Side-chain edits in a minibinder designed against gamma-glutamylcyclotransferase

The target was gamma-glutamylcyclotransferase from Balneolaceae, with the sequence: MVENNPNHYFAYGSNLHPIRLESRLGQVDFFGKGKLKSTEIHFHKRGSDGSGKATIQSTSDQDKIAWGAVYELSKKQEKLLDKFESLGAGYHKTYVDVEMENGNIAPCFTYEGMTEYVDFNSLPFHWYKQLVIEGSRYLKFPENYIDFLENIPSEADPNDKRVSTNRRLIKLMKEKK

The starting design, a 68-residue minibinder, had the sequence: MLFSIFLEFLIKKYDLDEDDMDEFSVDFMEKNKYSPNFSDMTDKEISDYVLSFAEKFIKKFKKSKSSN

Folding the sequences together gives this model.
Amino acid sequence: MVENNPNHYFAYGSNLHPIRLESRLGQVDFFGKGKLKSTEIHFHKRGSDGSGKATIQSTSDQDKIAWGAVYELSKKQEKLLDKFESLGAGYHKTYVDVEMENGNIAPCFTYEGMTEYVDFNSLPFHWYKQLVIEGSRYLKFPENYIDFLENIPSEADPNDKRVSTNRRLIKLMKEKK
Amino acid sequence: MLFSIFLEFLIKKYDLDEDDMDEFSVDFMEKNKYSPNFSDMTDKEISDYVLSFAEKFIKKFKKSKSSN
């Protein structure tokens, strides 16, 4: 029996809001919000569309924190999520110990951008950054963390249809209580 | 979960990319209020409904692609 095969997923980027995650996996069970200490969020993982996507990196600065949401996934949902995260082509699965709000440690899996996909010149699209911000607001992350996210540079997506689709998704996210 | 498996199968069958998947999902959630109540339906009725919606979307998608 494998004791360290968690079915809890730590989302820190565009999958924060349950509407976004459920749009890809169907209904998921929200376990709670949590944080990773000694960890920074960045938006320099180059995506296939040329924009920057969220990633996390360990740091020696113990005051750096990455906030996220913990979801309980079925094995089938995890396999589907692996495909969306393009394992081996941009992200790799890693395992983290998330500090939940109650102080308990939850072993989770998450996705970390592969070193080969770091591009410090890439910027997230406006809509992508907004997905992260709206998830952070929905989950009530600290105001200073949300302010930090709002100040990250972003750029316009030239694909009008993708912009329209994601604006509609954001509207649905804002309507959920 | 059954919904996600059907969606993945249909997307692969019609060579849909991630953006097409997102458009389908948003269309579905807008039509069904993203949390539709299936409590009065059997598993087969749910599957038939989702498949019917997917087929209508695929017809719209094929027309859009063929004009490009």

All structures were modelled, and every effect on binding described here rests on a computed interface score rather than on an experiment.

The first variant made the edits E18L, D19Q and D22Y in the binder's second helix and was far inferior by the score to the starting design, which remained the parent sequence (the best design so far). In the parent, E18 formed a salt bridge with target R24, D19 with target R162, and D22 with target R20 and R24. The variant could not be placed reliably on the target, perhaps because these arginines had lost their acidic partners.

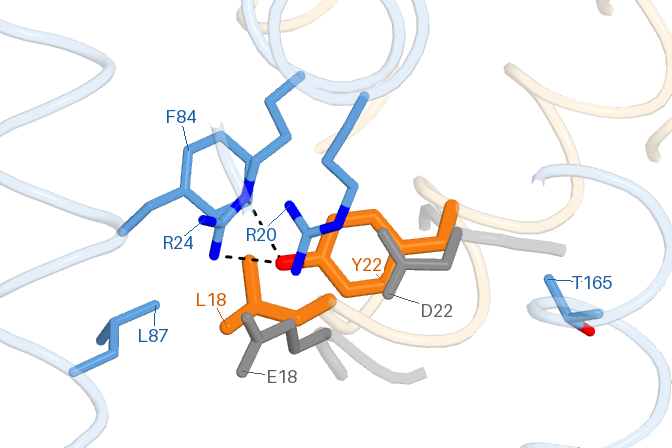
D22Y and E18L near target R20, R24 and F84, with old side chains in gray, new ones in orange and target residues in blue. Dashes in these pictures mark polar contacts in a single prediction; the description keeps to bonds found in a majority of the models.

Combining V26M and E30D in the second helix with S64Y in the third decreased predicted affinity sharply. V26 had rested against target T165, R168 and L169, E30 had paired with target R168 and touched L172, and S64 had only grazed target K161. No dependable model of the complex emerged, and the loss could not be assigned to one edit.

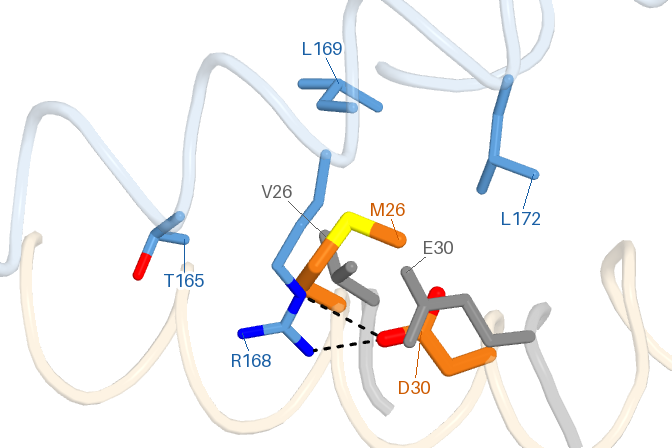
V26M and E30D with target T165, R168, L169 and L172.

V26L alone was predicted to be damaging, and the binding mode was again uncertain. Leucine is hydrophobic like valine but longer, so the result suggested that the site formed by target T165, R168 and L169 suited a compact side chain.

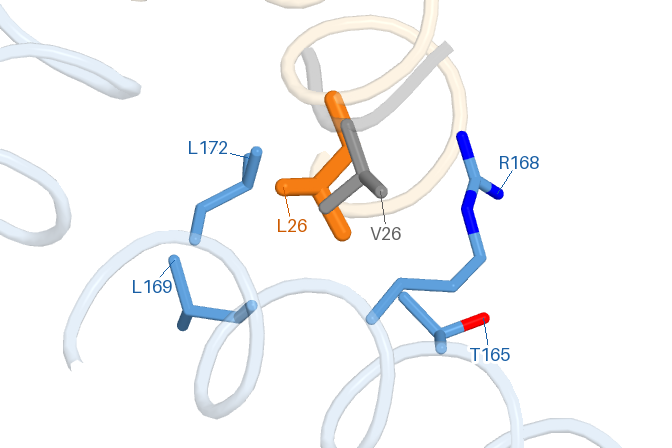
V26L beside target T165, R168, L169 and L172.

With the single edit D22F, predicted affinity decreased. The phenylalanine lay against target T165, N166 and L169, but the salt bridges to target R20 and R24 were gone, as was that between binder D19 and target R162. The new packing apparently did not compensate for the lost polar interactions.

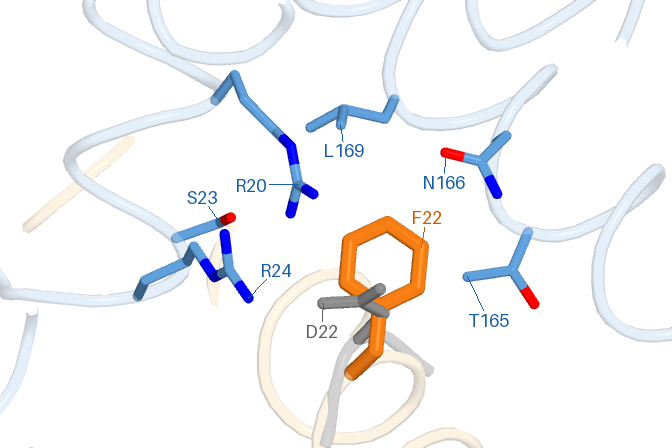
D22F among target R20, R24, T165, N166 and L169.

The pair V26W and M29L was predicted to be severely damaging. M29 had packed against target I19 and S23, and the variant gave no trustworthy pose for comparison. Tryptophan plausibly overfilled the valine's site, although M29L may also have contributed.

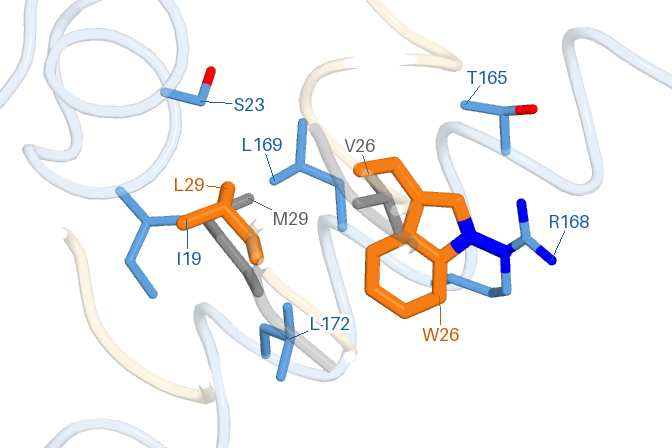
V26W and M29L with target I19, S23, T165, R168 and L169.

I5D, in the first helix, increased predicted affinity and entered the parent sequence. Whereas the isoleucine had scarcely reached target K76, the aspartate packed against it and formed a salt bridge, a charge pairing that probably explained the gain. Binder F3 and L7 also acquired contacts with target G26 and R24, respectively.

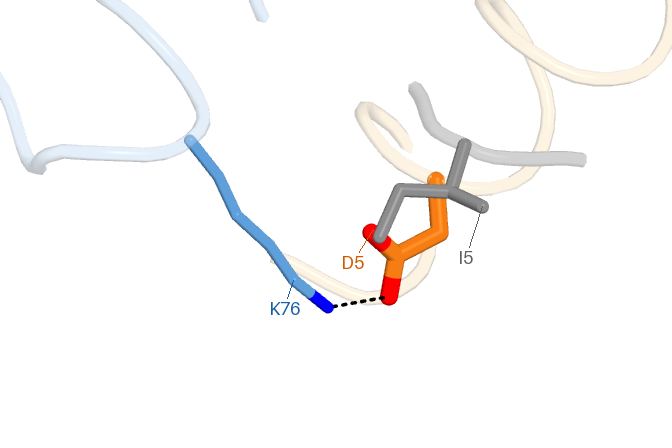
I5D next to target K76.

A variant carrying L2D, E8M, S25G and S35Y was superior by the score, and all four edits were kept. D2, in the N-terminal loop, gave target K76 another salt bridge. M8 exchanged a salt bridge with target K83 for packing along K79, L80 and K83, where the aliphatic stems of the lysines can extend a nonpolar surface. G25 gave up a hydrogen bond to the backbone of target S23, while loop residue Y35 replaced a hydrogen bond to target E22 with packing against E22 and G26. The individual contributions could not be separated.

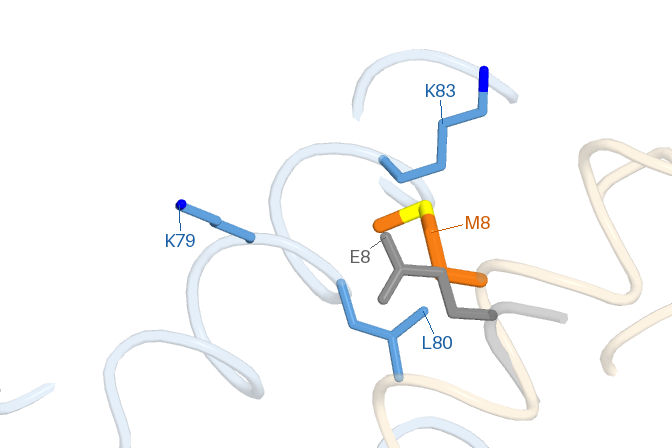
E8M with target K79, L80 and K83.

Together, S4T and L7G in the first helix were predicted to be advantageous and were carried forward. S4 had contacted target K76, whereas T4 also reached target Q77 and L80 and hydrogen-bonded to the backbone of L25. Threonine retains a hydroxyl and adds a methyl group, which may have suited this partly polar site. G7 surrendered most of the leucine's contact with target L80, possibly letting the helix settle differently.

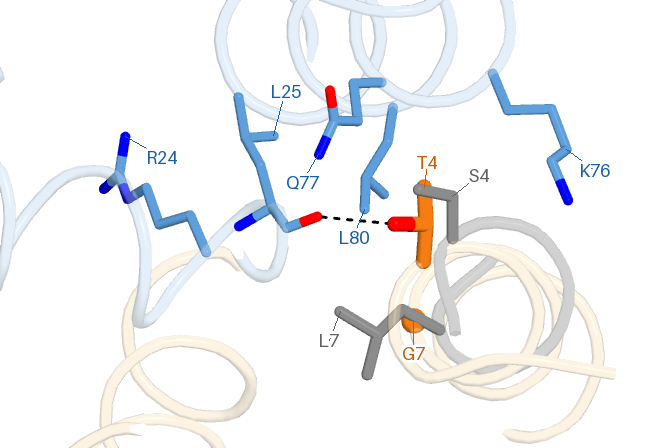
S4T and L7G with target L25, K76, Q77 and L80.

Predicted affinity decreased when L16A, E23D, G25A and Y35H were introduced. D23 kept the salt bridge to target K161 and added a hydrogen bond to T165, A25 packed against target S23, and position 16 stayed peripheral. H35, however, lost the tyrosine's contacts with target G26 and Q27, and binder M29 parted from target E22. These losses may have outweighed the additions.

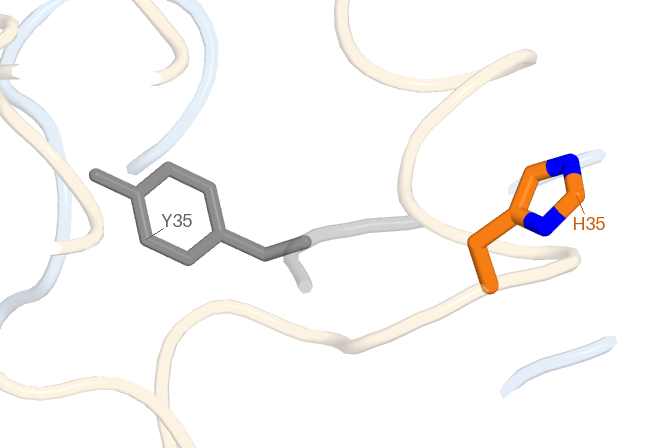
Y35H, with the old binder laid onto the new pose.

The variant with G7F, E18F and E23Y was inferior by the score. All three rings found partners on the target: F7 met R24, L80 and F84, F18 met F84, and Y23 lay along K161, R162 and T165. The salt bridges to target R24 and K161 disappeared, however, and binder T4 and I11 lost some packing. Aromatic bulk seemed a poor exchange on this basic surface.

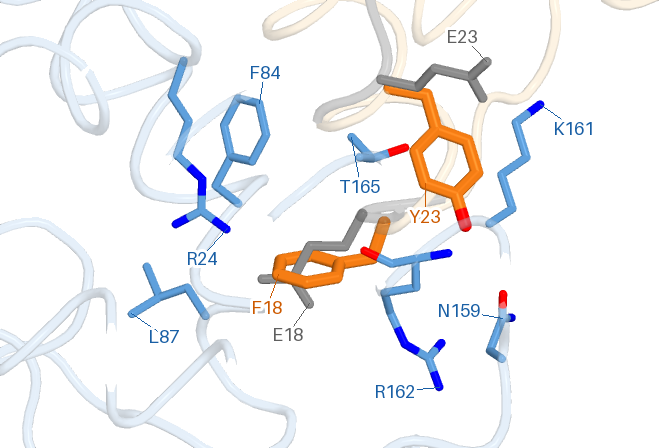
E23Y and E18F with target R24, F84, K161, R162 and T165.

D15G, S39K and S52D were predicted to be tolerated, with no clear change, and were not adopted. These positions, two in loops and one in the third helix, had no persistent target contact before or after editing. A new hydrogen bond from binder Y35 to the backbone of target E22 brought no evident benefit.

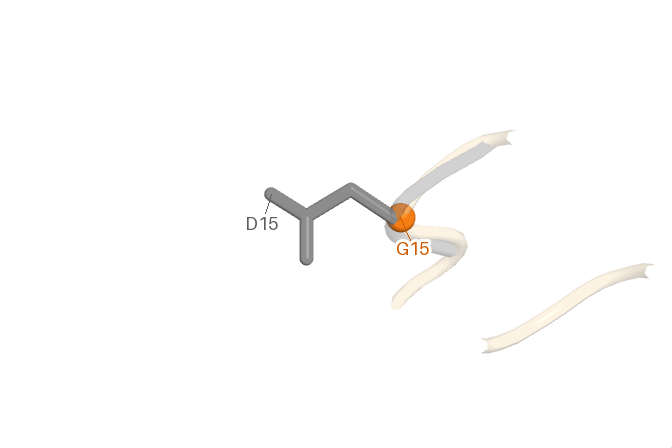
D15G, with no target residue near enough to be drawn.

Pairing F3H with M8L decreased predicted affinity. F3 had covered target S23, L25 and G26, of which histidine retained only G26, and L8 kept target K79 and L80 but no longer reached K83. Either reduction in first-helix packing could have been responsible.

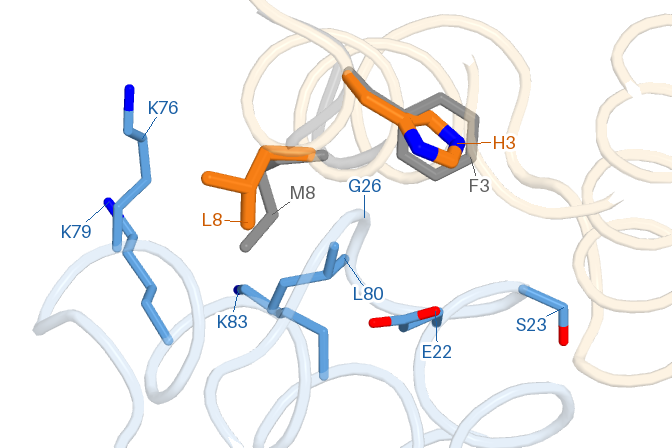
M8L and F3H with target S23, G26, K79, L80 and K83.

The combination of G7V, E30W and Y34R was predicted to be damaging. V7 touched target L80, and W30 spread over target R168, K171 and L172 but could not form the glutamate's salt bridge with R168. Loop residue Y34 had contacted target I19, E175 and K176, whereas arginine found no lasting partner. The losses at positions 30 and 34 were both plausible causes.

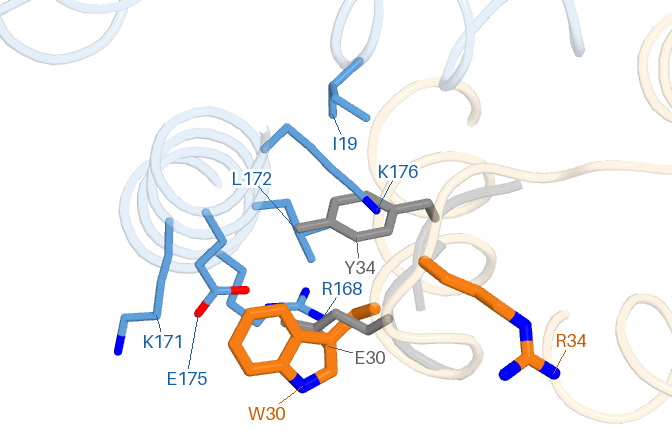
E30W and Y34R with target I19, R168, L172, E175 and K176.

D22Q left predicted affinity essentially unchanged, and the parent sequence kept its aspartate. Glutamine replaced the salt bridges to target R20 and R24 with hydrogen bonds to R20 and S23. Set beside D22F, this suggested that hydrogen bonding mattered more here than a formal charge.

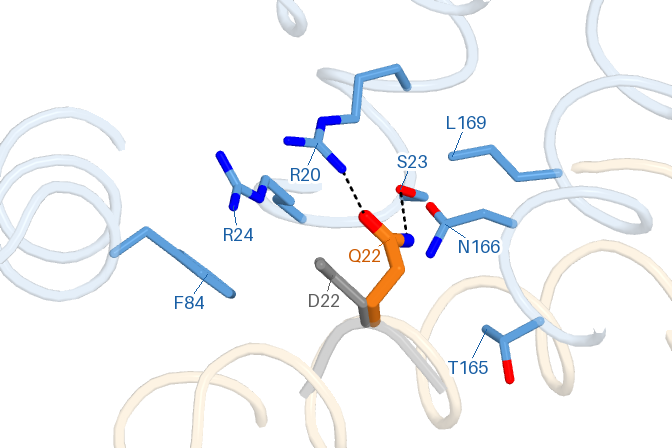
D22Q beside target R20, S23 and R24.

A variant bearing G7E, L16S and E18D was far inferior by the score. E7 placed a carboxylate against nonpolar target L80, and binder positions 11 and 16 both lost touch with target L87. D18 preserved the negative charge but not the salt bridge to target R24, suggesting that the reach of glutamate mattered, although this edit was not tested alone.

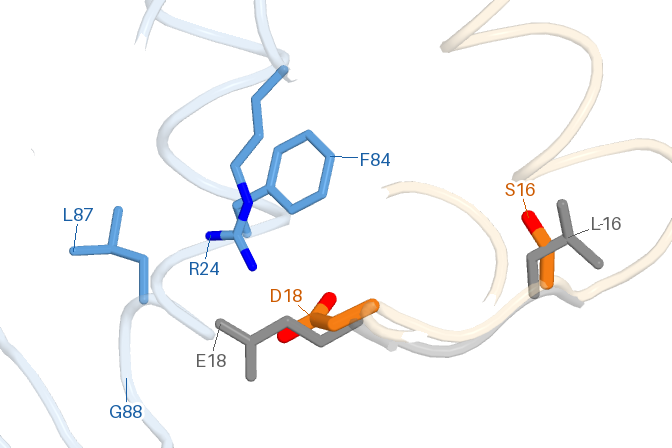
E18D and L16S with target R24, F84, L87 and G88.

A large decrease in predicted affinity followed D2S, M21A and D22Y. S2 lost the salt bridge to target K76, while A21 still touched target F84 with a much smaller side chain. Y22 packed widely and hydrogen-bonded to target R20 and N166, but the aspartate's salt bridges vanished, along with that between binder E18 and target R24. As with D22F, a ring here may have disturbed neighboring charge pairs.

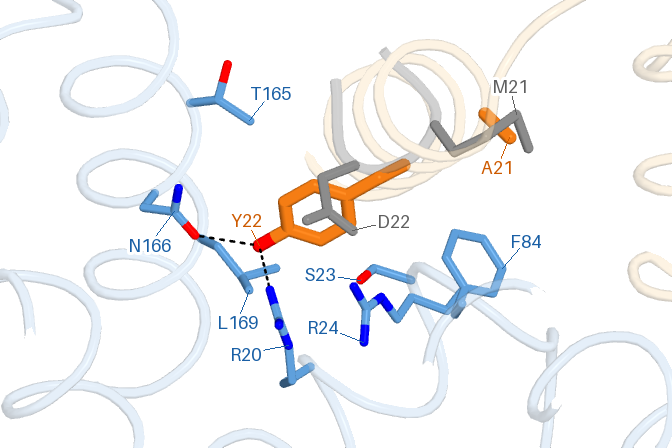
D22Y and M21A with target R20, R24, F84 and N166.

F9L, F61L and N68Q were jointly predicted to be advantageous and joined the parent sequence. None of these positions, in the first helix, third helix and C-terminal tail, engaged the target consistently in either form. Binder Y34 gained contact with target L172 and binder I11 lost contact with target K83, which did not readily explain the improvement.

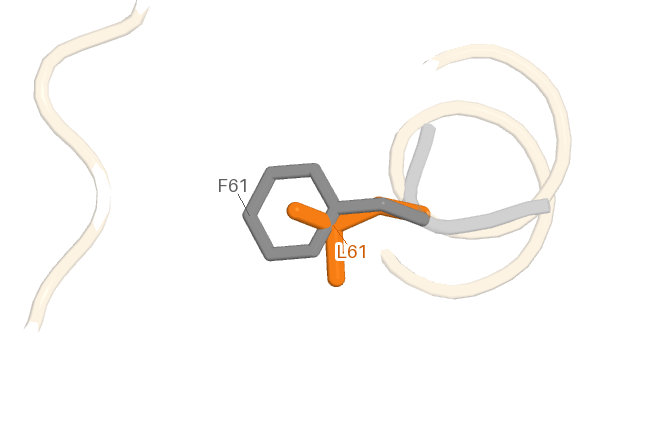
F61L, with no target residue within drawing distance.

With M8L, D20E and E23P, predicted affinity increased, and all three edits were retained. L8 again contacted target K79 and L80 without K83, which binder I11 now regained, and E20 had no stable target partner. P23, early in the second helix, traded the salt bridge with target K161 for packing against T165. Binder E18 gained contact with target F84, but binder D22 lost its bridge to target R20 and binder D19 approached the like-charged target D49. These mixed changes pointed to no single cause, and M8L had also appeared in an inferior variant.

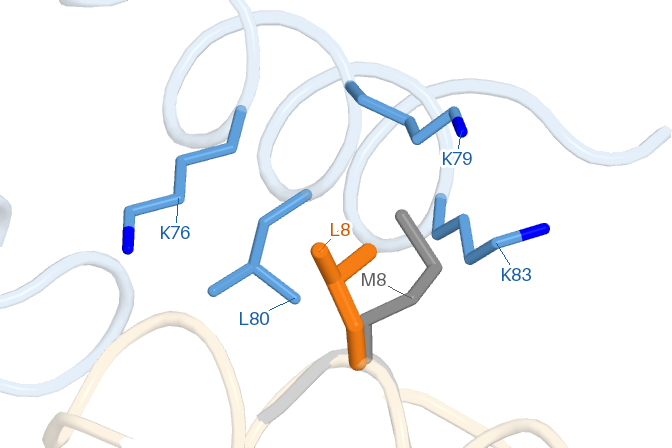
M8L with target K76, K79, L80 and K83.

This variant was the best overall, far superior by the score to the starting design and with a confidently predicted interface. Its sequence was: MDFTDFGLLLIKKYDLDEDEMDPFGVDFMEKNKYYPNFSDMTDKEISDYVLSFAEKFIKKLKKSKSSQ

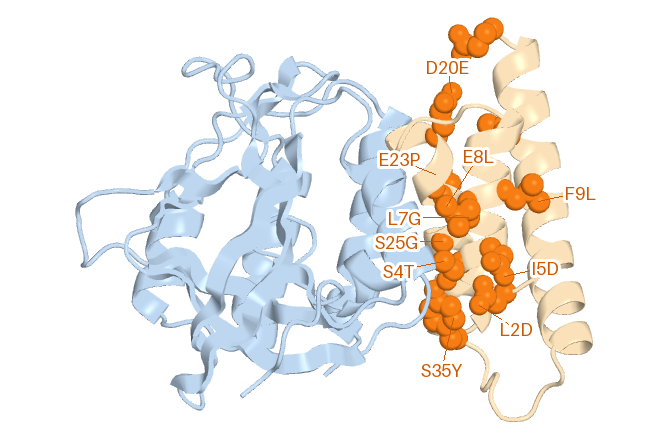
The final complex, with the target in pale blue, the binder in pale orange and side chains that differ from the start as orange spheres.

Overall, the predictions favored a binder that met this target's lysines and arginines with acidic side chains: D2 and D5 at target K76, E18 and D22 at target R24, D19 at target R162, and D27 and E30 at target R168. Among these charges, they favored packing by binder F3 near target G26, T4 and a methionine or leucine at position 8 against target L80, I11 and M21 against target F84, and a compact V26 against target T165, R168 and L169. Binder M29, Y34 and Y35 completed the interface around target I19, E22 and Q27.

Not every charge appeared necessary, since binder position 22 accepted glutamine and the best design had proline at 23. Single edits argued most directly against an aromatic ring at 22 and a larger residue at 26. Combined edits suggested, less firmly, keeping glycine at 7, glutamate at 18 and 30, and the aromatic residues at 3, 34 and 35. Trading the salt bridges to the target's arginines for bulky side chains was consistently disfavored, even where it added contacts.